# Mutating a minibinder against a Caudoviricetes hydrolase

The target is a hydrolase from an unclassified member of the Caudoviricetes, the tailed bacteriophages. The sequence used here may be only one domain of the protein.

Target sequence: MSTERESKLQSRILQIVRKNGGYIYKNAQNMYTEKGRPDLCACIPTKLSTLARMFGEDATVGIFVGLELKREGHLNEVSDAQLIVGNKIKQAAGLWFAIDDSDIVEALMKRLTEGVCNTKNT

Starting binder, 72 residues: SLKKILKHFIKNLENYTELELSLIADVLEDAVEEEGIEDEELKKAIKKFKKMKDADEMKKQYKYIKALYLNQ

Modelled complex:
């Protein structure tokens, strides 16, 4: 009974998010999955003016970034399936990058986190 | 380095939107500053790239920047 109701709830939520232009996916559950992950994760397109009204102009918010990892030198090997998912992320106003080098990720993070107050001691 | 960054993003350039390209523009500027590059034509090309809003035009400008720096 409750498992069946949760399955119907998940299906409705997936449909709601996608109908509103979001990208949403189910997290896999297995023995290696981090305990406590939510069942669903989503990228929701939202105007900057809406976020500023809700949280203030100086608020810090998270953004959705898809990172498609390849072995060094294999950036030309992004598959059609990976491109389809990448396009869904971008259509939901998320960011997507193919990455084969952690130095590139460092460079991206430097700009994305500019001016963010965080605890360096954590 | 600017060379590494240009070689990296060219591989999937056609798959990026204006959002990714805008962030890449900032990364290119950072690399120019970090390396002390004084080539004014290159700096001007990167500044132009940063001001663009159309992904197709930005991709053409990116290829020009790459050719300008890596074909010297």
């Amino acid at each position: 009974m409750s498992t069946e109701r949760e399955s119907k709830l998940q299906s409705r939520i997936l449909q709601i998010v996608r109908k509103n232009g979001g990208y949403i996916y189910k997290n896999a559950q297995n023995m290696y999955t981090e305990k406590g992950r939510p069942d669903l994760c989503a990228c929701i397109p939202t105007k900057l003016s809406t976020l500023a009204r809700m949280f203030g102009e100086d608020a810090t918010v998270g953004i959705f970034v898809g990172l498609e990892l390849k072995r060094e030198g294999h950036l030309n090997e992004v598959s059609d399936a990976q491109l389809i998912v990448g396009n869904k992320i971008k259509q939901a106003a998320g960011l997507w990058f193919a990455i084969d080098d952690s130095d590139i990720v460092e460079a991206l993070m430097k700009r994305l986190t500019e001016g963010v107050c965080n605890t360096k001691n954590t | 380095s600017l060379k590494k960054i240009l070689k990296h993003f060219i591989k999937n350039l056609e798959n990026y939107t204006e959002l990714e390209l805008s962030l890449i523009a900032d990364v290119l500027e950072d690399a120019v500053e970090e390396e002390g590059i004084e080539d004014e034509e290159l700096k001007k090309a990167i500044k132009k790239f940063k001001k663009m809003k159309d992904a197709d035009e930005m991709k053409k400008q990116y290829k020009y920047i790459k050719a300008l720096y890596l074909n010297q």

The binding site spans a target strand (Leu95 to Ile99), a helix running from Asp103 to Leu112, and a neighbouring patch with Leu75, Leu83 and Lys90. The starting binder lay across it using its first two helices and the loop between them.

No experiment backs the structures or binding outcomes below, all of which are computed predictions. Each trial mutated the best design so far, called the parent sequence, and was compared with it.

## Trial 1: V27A

Val27, in the binder's second helix, sat against the target's Ala107 and Leu108. Predicted affinity fell when it became alanine, and the parent sequence was kept. Ala27 only grazed Ala107 and no longer reached Leu108, so the shorter side chain probably left a nonpolar space unfilled.

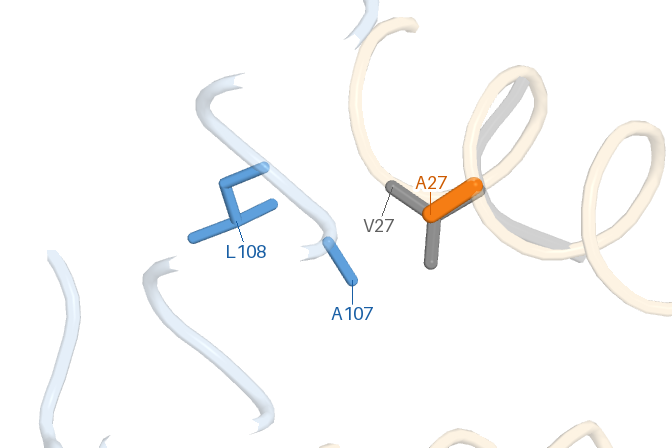
V27A beside target Ala107 and Leu108, with the old side chain in gray, the new one in orange and target residues in blue. The close-ups each come from a single predicted structure, whose polar contacts are dashed; the discussion ignores those that don't recur across predictions.

## Trial 2: K11V and D26H

Binder Lys11, in the first helix, rested on target Leu75, while Asp26, in the second, lay against target Arg111. Together the mutations were predicted to be beneficial, and both entered the parent sequence. Val11 touched Asn76 as well as Leu75, and His26 stayed against Arg111. A compact nonpolar side chain may suit Leu75 better than a flexible lysine, although neither mutation was tested alone.

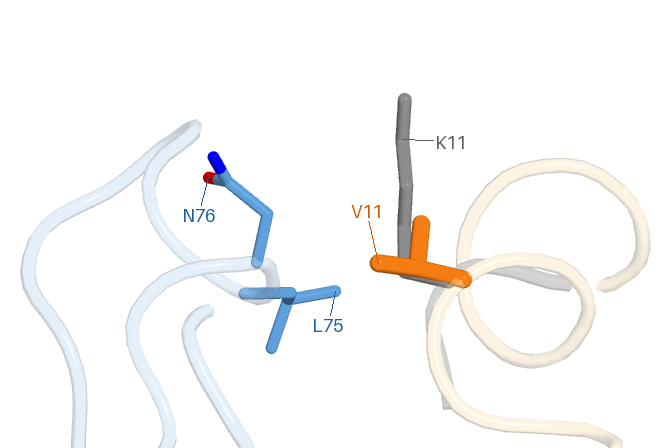
K11V with target Leu75 and Asn76.

## Trial 3: H8Q

In the binder's first helix, His8 contacted target Leu75, Ile99 and Ile104 and hydrogen-bonded to Asp100 and the Ala98 backbone. Glutamine lowered predicted affinity and was not retained. It preserved most of these interactions but lost Ile99 and Asp100. The histidine ring probably fits better because it offers a flat packing surface and can hydrogen-bond through both nitrogens.

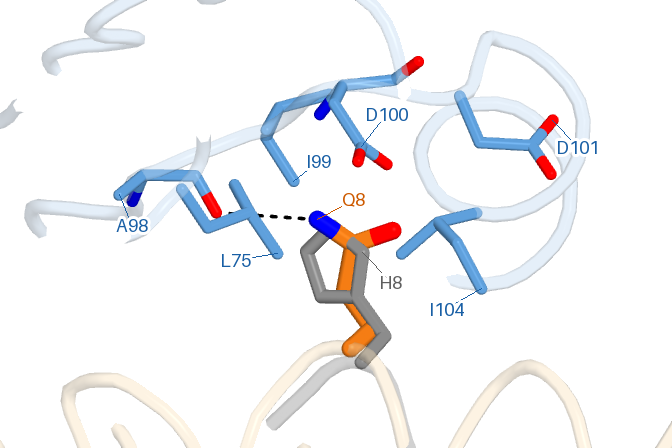
H8Q among target Leu75, Ala98, Ile99, Asp100, Asp101 and Ile104.

## Trial 4: T17S and H26E

Binder Thr17, in the loop, leaned on target Lys90, and His26 on target Arg111. Predicted affinity rose, making this double mutant the parent sequence. Ser17 hardly met Lys90, whereas Glu26 added a salt bridge and a backbone hydrogen bond with Arg111. Binder Glu29 also paired with that arginine. Charge complementarity is a plausible explanation, but a contribution from Ser17 cannot be excluded.

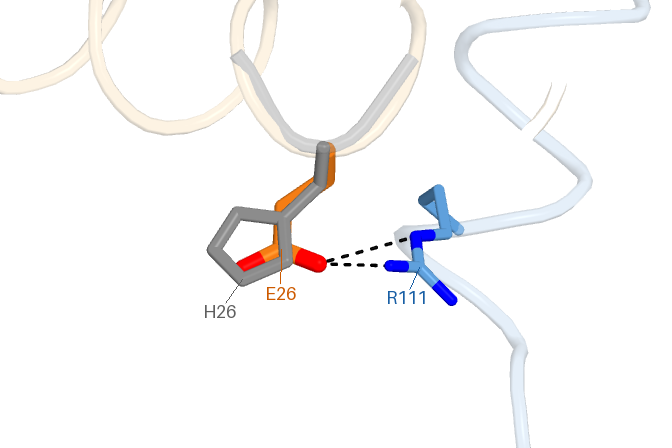
H26E next to target Arg111.

## Trial 5: L23I and E26L

Leu23, in the binder's second helix, nestled against target Phe97, Leu108 and Leu112, and Glu26 was paired with Arg111. The combination was predicted to be deleterious and was discarded. Ile23 touched Leu95 and Leu112 but missed Phe97 and Leu108, while Leu26 lay on Arg111 without any polar bond. Either isoleucine's different branching or the missing charge could account for the decline.

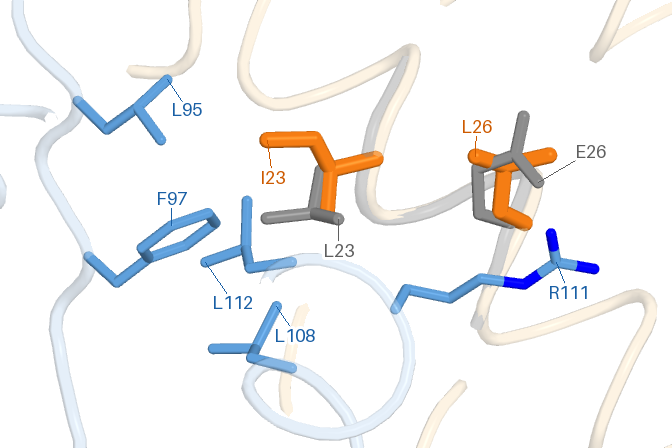
L23I and E26L with target Leu95, Phe97, Leu108, Arg111 and Leu112.

## Trial 6: E26D and K50M

Binder Glu26 bridged to target Arg111, and Lys50, in the third helix, placed its own positive charge near that arginine. Predicted affinity was essentially unchanged, so the parent sequence stood. Asp26 kept the salt bridge but lost the backbone hydrogen bond and lay near the target's negatively charged Glu114. Met50 made no lasting target contact. Either acid may serve at position 26, or a small loss there may have offset relief of repulsion at position 50.

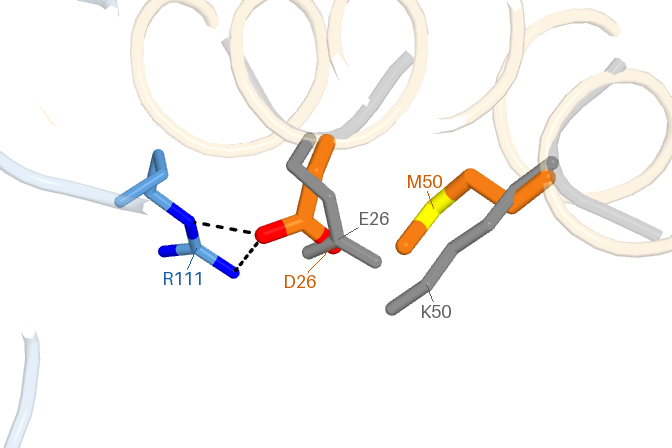
E26D and K50M in relation to target Arg111.

## Trial 7: Y16L

The binder's loop residue Tyr16 covered target Trp96 and Phe97. Leucine was predicted to be neutral and was not carried forward. It only brushed Lys90 and Phe97, but binder Lys4 gained contact with target Ile104, and binder Glu20 formed a salt bridge with Lys90. Either these adjustments compensated or the aromatic ring contributed less than its position suggested.

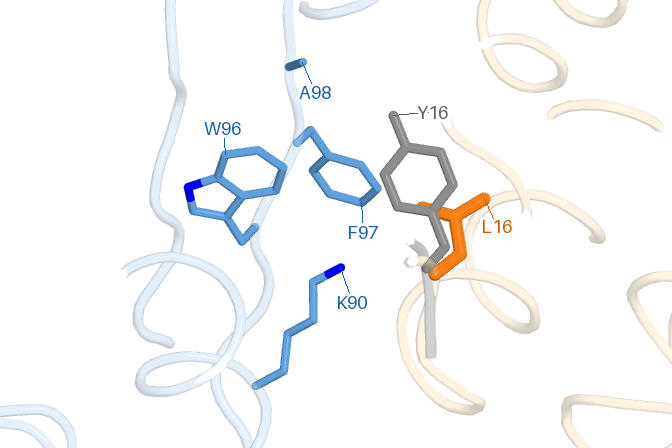
Y16L near target Lys90, Trp96, Phe97 and Ala98.

## Trial 8: Y16F and E20F

Binder Tyr16 lay over target Trp96 and Phe97. Glu20, early in the second helix, touched Lys90, Leu95 and Phe97 and hydrogen-bonded to the Trp96 backbone. With phenylalanine at both positions, predicted affinity fell sharply, and the pair was rejected. The complex could not be modelled reliably, so no new contacts could be read. Since position 16 had tolerated leucine, suspicion falls mainly on Phe20, which is bulky and has no hydrogen-bonding group.

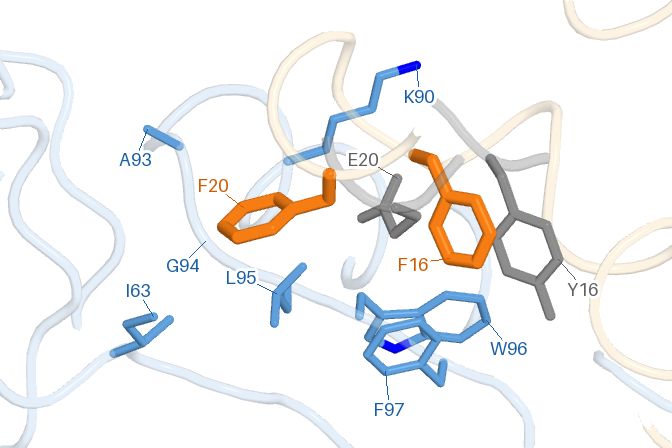
E20F and Y16F with target Ile63, Lys90 and the stretch from Ala93 to Phe97.

## Trial 9: F9Y and N12A

In the binder's first helix, Phe9 fitted against target Phe97, Ile104 and Leu108, and Asn12 hydrogen-bonded to the Leu75 backbone. These mutations were predicted to be strongly deleterious, leaving the parent sequence in place. No trustworthy binding arrangement emerged. Tyrosine may have pushed a hydroxyl into nonpolar surroundings, and alanine cannot replace the asparagine's hydrogen bond, but their effects were not separated.

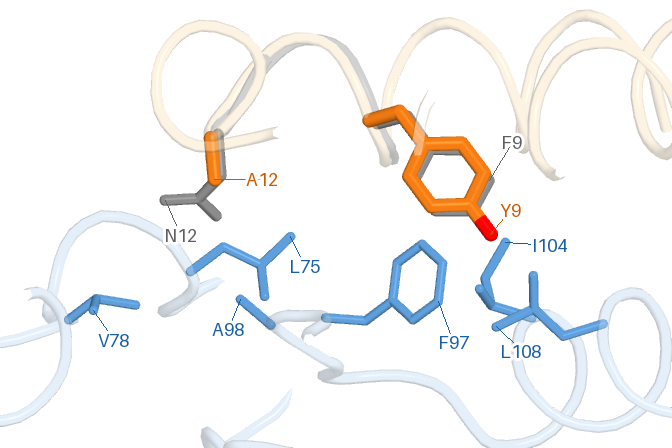
F9Y and N12A with target Leu75, Val78, Phe97, Ala98, Ile104 and Leu108.

## Trial 10: D30I

Asp30, further along the binder's second helix, lay against target Arg111 and formed a salt bridge with it. Isoleucine brought predicted affinity down and was dropped. Ile30 touched both Lys110 and Arg111 but could pair with neither charge, and binder Glu26 lost its backbone hydrogen bond to Arg111. At this basic edge, an acid appears to be worth more than extra nonpolar contact.

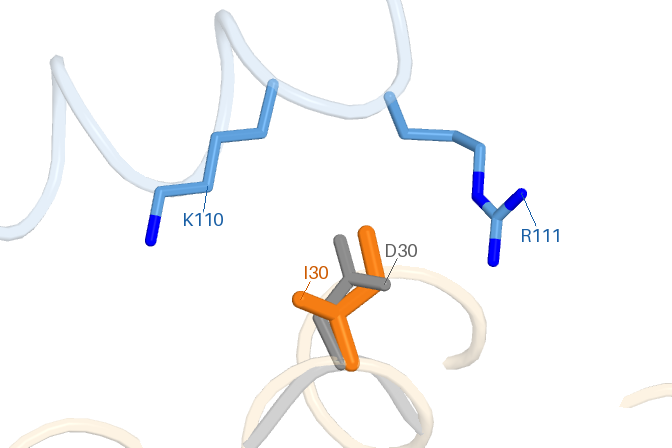
D30I beside target Lys110 and Arg111.

## Trial 11: K4I and L19E

Binder Lys4, in the first helix, formed salt bridges with target Asp101 and Asp103, while Leu19, in the second, touched Ala93. Predicted affinity declined, and neither mutation was kept. Ile4 made only glancing contact with Asp101 and Ile104, as did Glu19 with Leu95. The missing salt bridges are a likely cause, though an acid may also sit poorly beside Ala93 and Leu95.

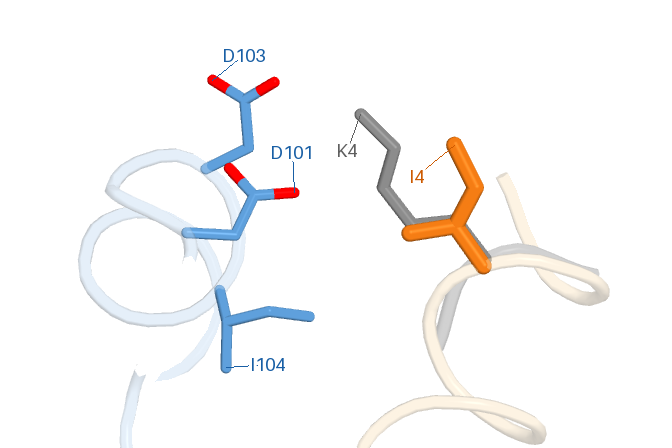
K4I near target Asp101, Asp103 and Ile104.

## Trial 12: E20D and E34R

Binder Glu20 rested on target Lys90, Leu95 and Phe97 and bonded to the Trp96 backbone. Glu34, late in the second helix, paired with target Lys110. The predicted effect was neutral, and the parent sequence remained. Asp20 preserved the hydrogen bond and touched Trp96 and Phe97. Arg34 put a like charge near Lys110, but binder Asp30 took over that salt bridge, which may explain why the charge reversal was tolerated.

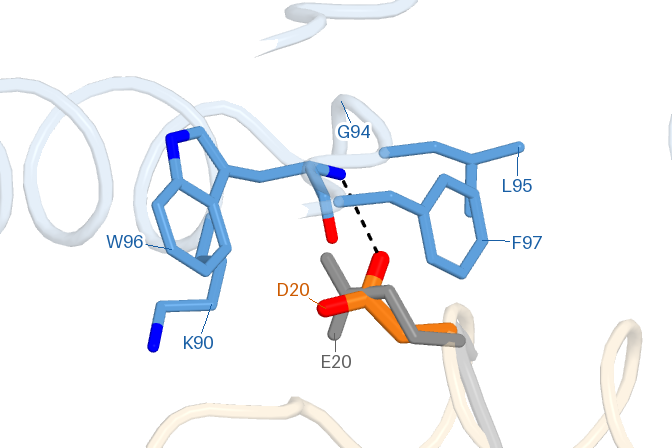
E20D with target Lys90, Gly94, Leu95, Trp96 and Phe97.

## Trial 13: Y16D

Binder Tyr16, lying on target Trp96 and Phe97, became aspartate. This was predicted to be deleterious and was not adopted. Asp16 scarcely reached Lys90, and binder Asn15 lost contact with target Leu83. Leucine had given up similar contacts without a penalty, so lost packing alone does not explain the result. Placing a charge beside this nonpolar surface may have been the additional cost.

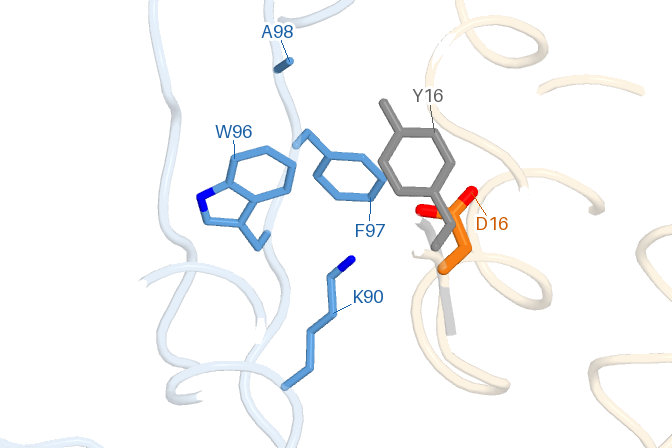
Y16D alongside target Lys90, Trp96, Phe97 and Ala98.

## Trial 14: L19W and E20F

Binder Leu19 touched target Ala93, and Glu20 met Lys90, Leu95, Phe97 and the Trp96 backbone. Predicted affinity dropped steeply, so the parent sequence was retained. Trp19 lay on Gly94 and Leu95, and Phe20 on Leu95, Phe97 and Leu108, with no bond to Trp96. Binder Phe9, Leu23 and Ile24 all lost contact with Phe97, suggesting that the added bulk disrupted the central packing.

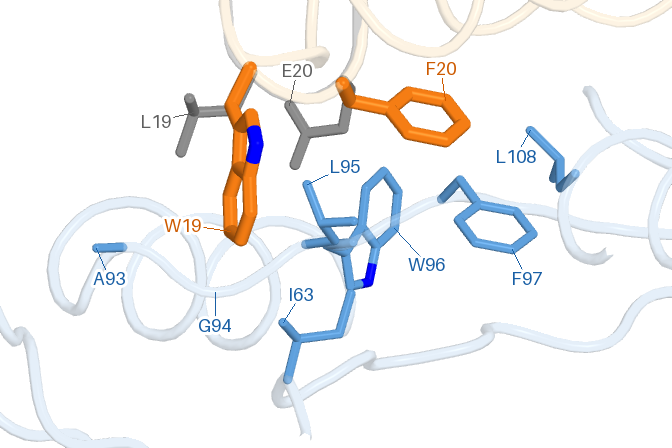
E20F and L19W with target Ile63, Leu108 and the stretch from Ala93 to Phe97.

## Trial 15: V27W and E29D

Binder Val27 sat on target Ala107 and Leu108, and nearby Glu29 bridged to Arg111. A large fall in predicted affinity followed, and both mutations were set aside. Trp27 reached Phe97, Ala107, Leu108 and Arg111 and hydrogen-bonded to the Ala107 backbone, while Asp29 had no stable target partner. Binder Phe9 lost Leu108, and Glu26 and Asp30 each lost an interaction with Arg111. Tryptophan may have crowded its neighbours, with the shorter acid adding to the cost.

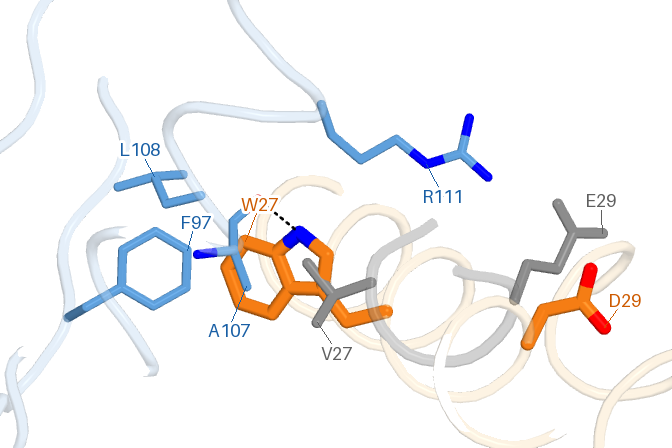
V27W and E29D with target Phe97, Ala107, Leu108 and Arg111.

## Trial 16: L19R

Binder Leu19 contacted only Ala93 on the target. Arginine raised predicted affinity and joined the parent sequence. Arg19 lay along Ala93 and Leu95 and hydrogen-bonded to the Lys90 backbone. Binder Tyr16 gained a hydrogen bond to the Ala98 backbone, although Glu26 lost its backbone bond to Arg111. Arginine probably suits this spot because its long stem can pack while its tip donates to a backbone carbonyl.

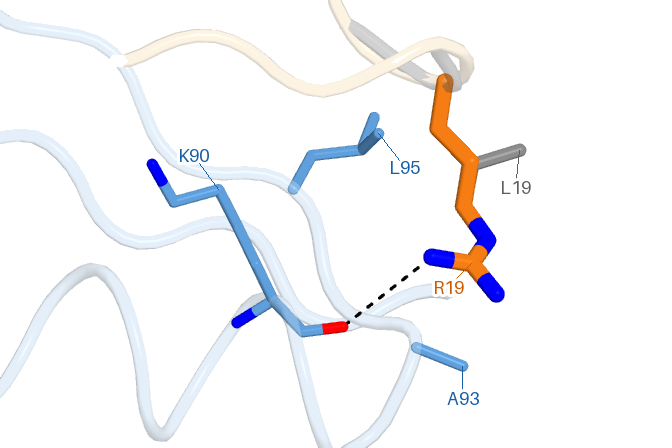
L19R with target Lys90, Ala93 and Leu95.

## Trial 17: E20M and L23F

Binder Glu20 lay against target Lys90, Leu95 and Phe97 and bonded to the Trp96 backbone, while Leu23 met Phe97, Leu108 and Leu112. The pair was predicted to be highly deleterious and was not kept. Both replacements retained the packing, with Met20 adding Trp96 and Phe23 adding Arg111. However, the hydrogen bonds from binder positions 16, 19 and 20 to the target backbone all disappeared. Nonpolar contact apparently could not replace them, and Phe23 may also have been too large.

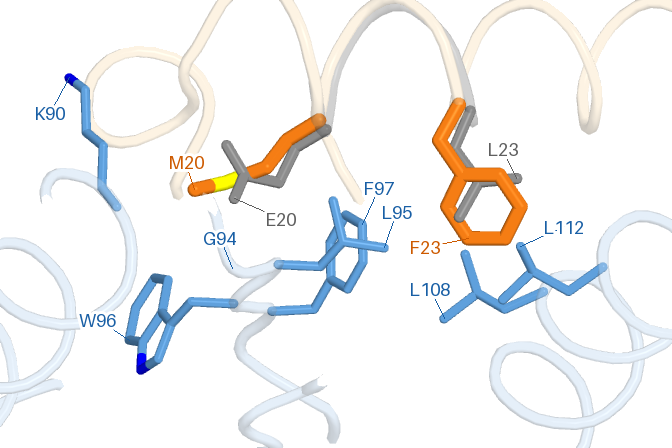
E20M and L23F with target Lys90, Gly94 to Phe97, Leu108 and Leu112.

## The resulting design

The best design was the parent sequence established in trial 16, differing from the start by K11V, T17S, L19R and D26E. Its predicted affinity was far higher than the starting binder's, and its interface was modelled with confidence.

Final sequence: SLKKILKHFIVNLENYSERELSLIAEVLEDAVEEEGIEDEELKKAIKKFKKMKDADEMKKQYKYIKALYLNQ

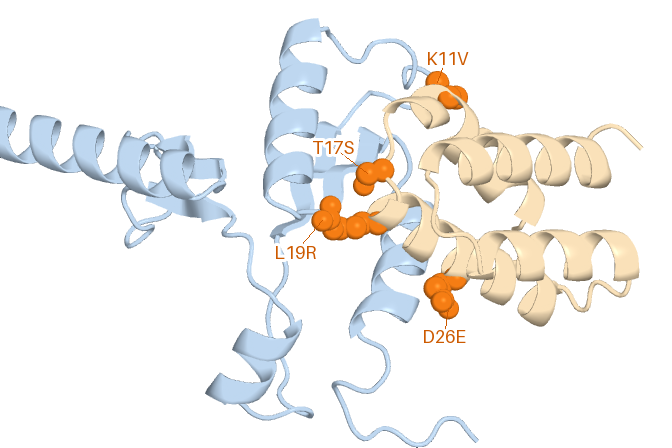
The final complex, with the target in pale blue, the binder in pale orange and side chains that differ from the start as orange spheres.

## What the target wants from a binder

The predictions favor a closely fitted nonpolar centre over target Phe97, Ile104, Ala107, Leu108 and Leu112, supplied by binder Phe9, Leu23, Ile24 and Val27. Shrinking Val27 lowered predicted affinity, and paired mutations that enlarged position 9, 23 or 27 lowered it greatly.

Around that centre, they favor side chains that hydrogen-bond to the target backbone: His8 to Ala98, Arg19 to Lys90, Glu20 or Asp20 to Trp96 and, less certainly, Asn12 to Leu75. Every variant with a nonpolar residue at position 20 suffered a large predicted loss, though each carried a second mutation. Position 16 accepted tyrosine or leucine but not aspartate, and valine at position 11 was part of a favorable pair.

At the edges, the predictions favor complementary charges, with Lys4 facing target Asp101 and Asp103, and acids at positions 26, 29 and 30 facing Arg111. The evidence is clearest for Asp30, while positions 34 and 50 appeared more permissive. The main things to avoid are crowding the centre and trading a hydrogen bond or salt bridge for more nonpolar contact.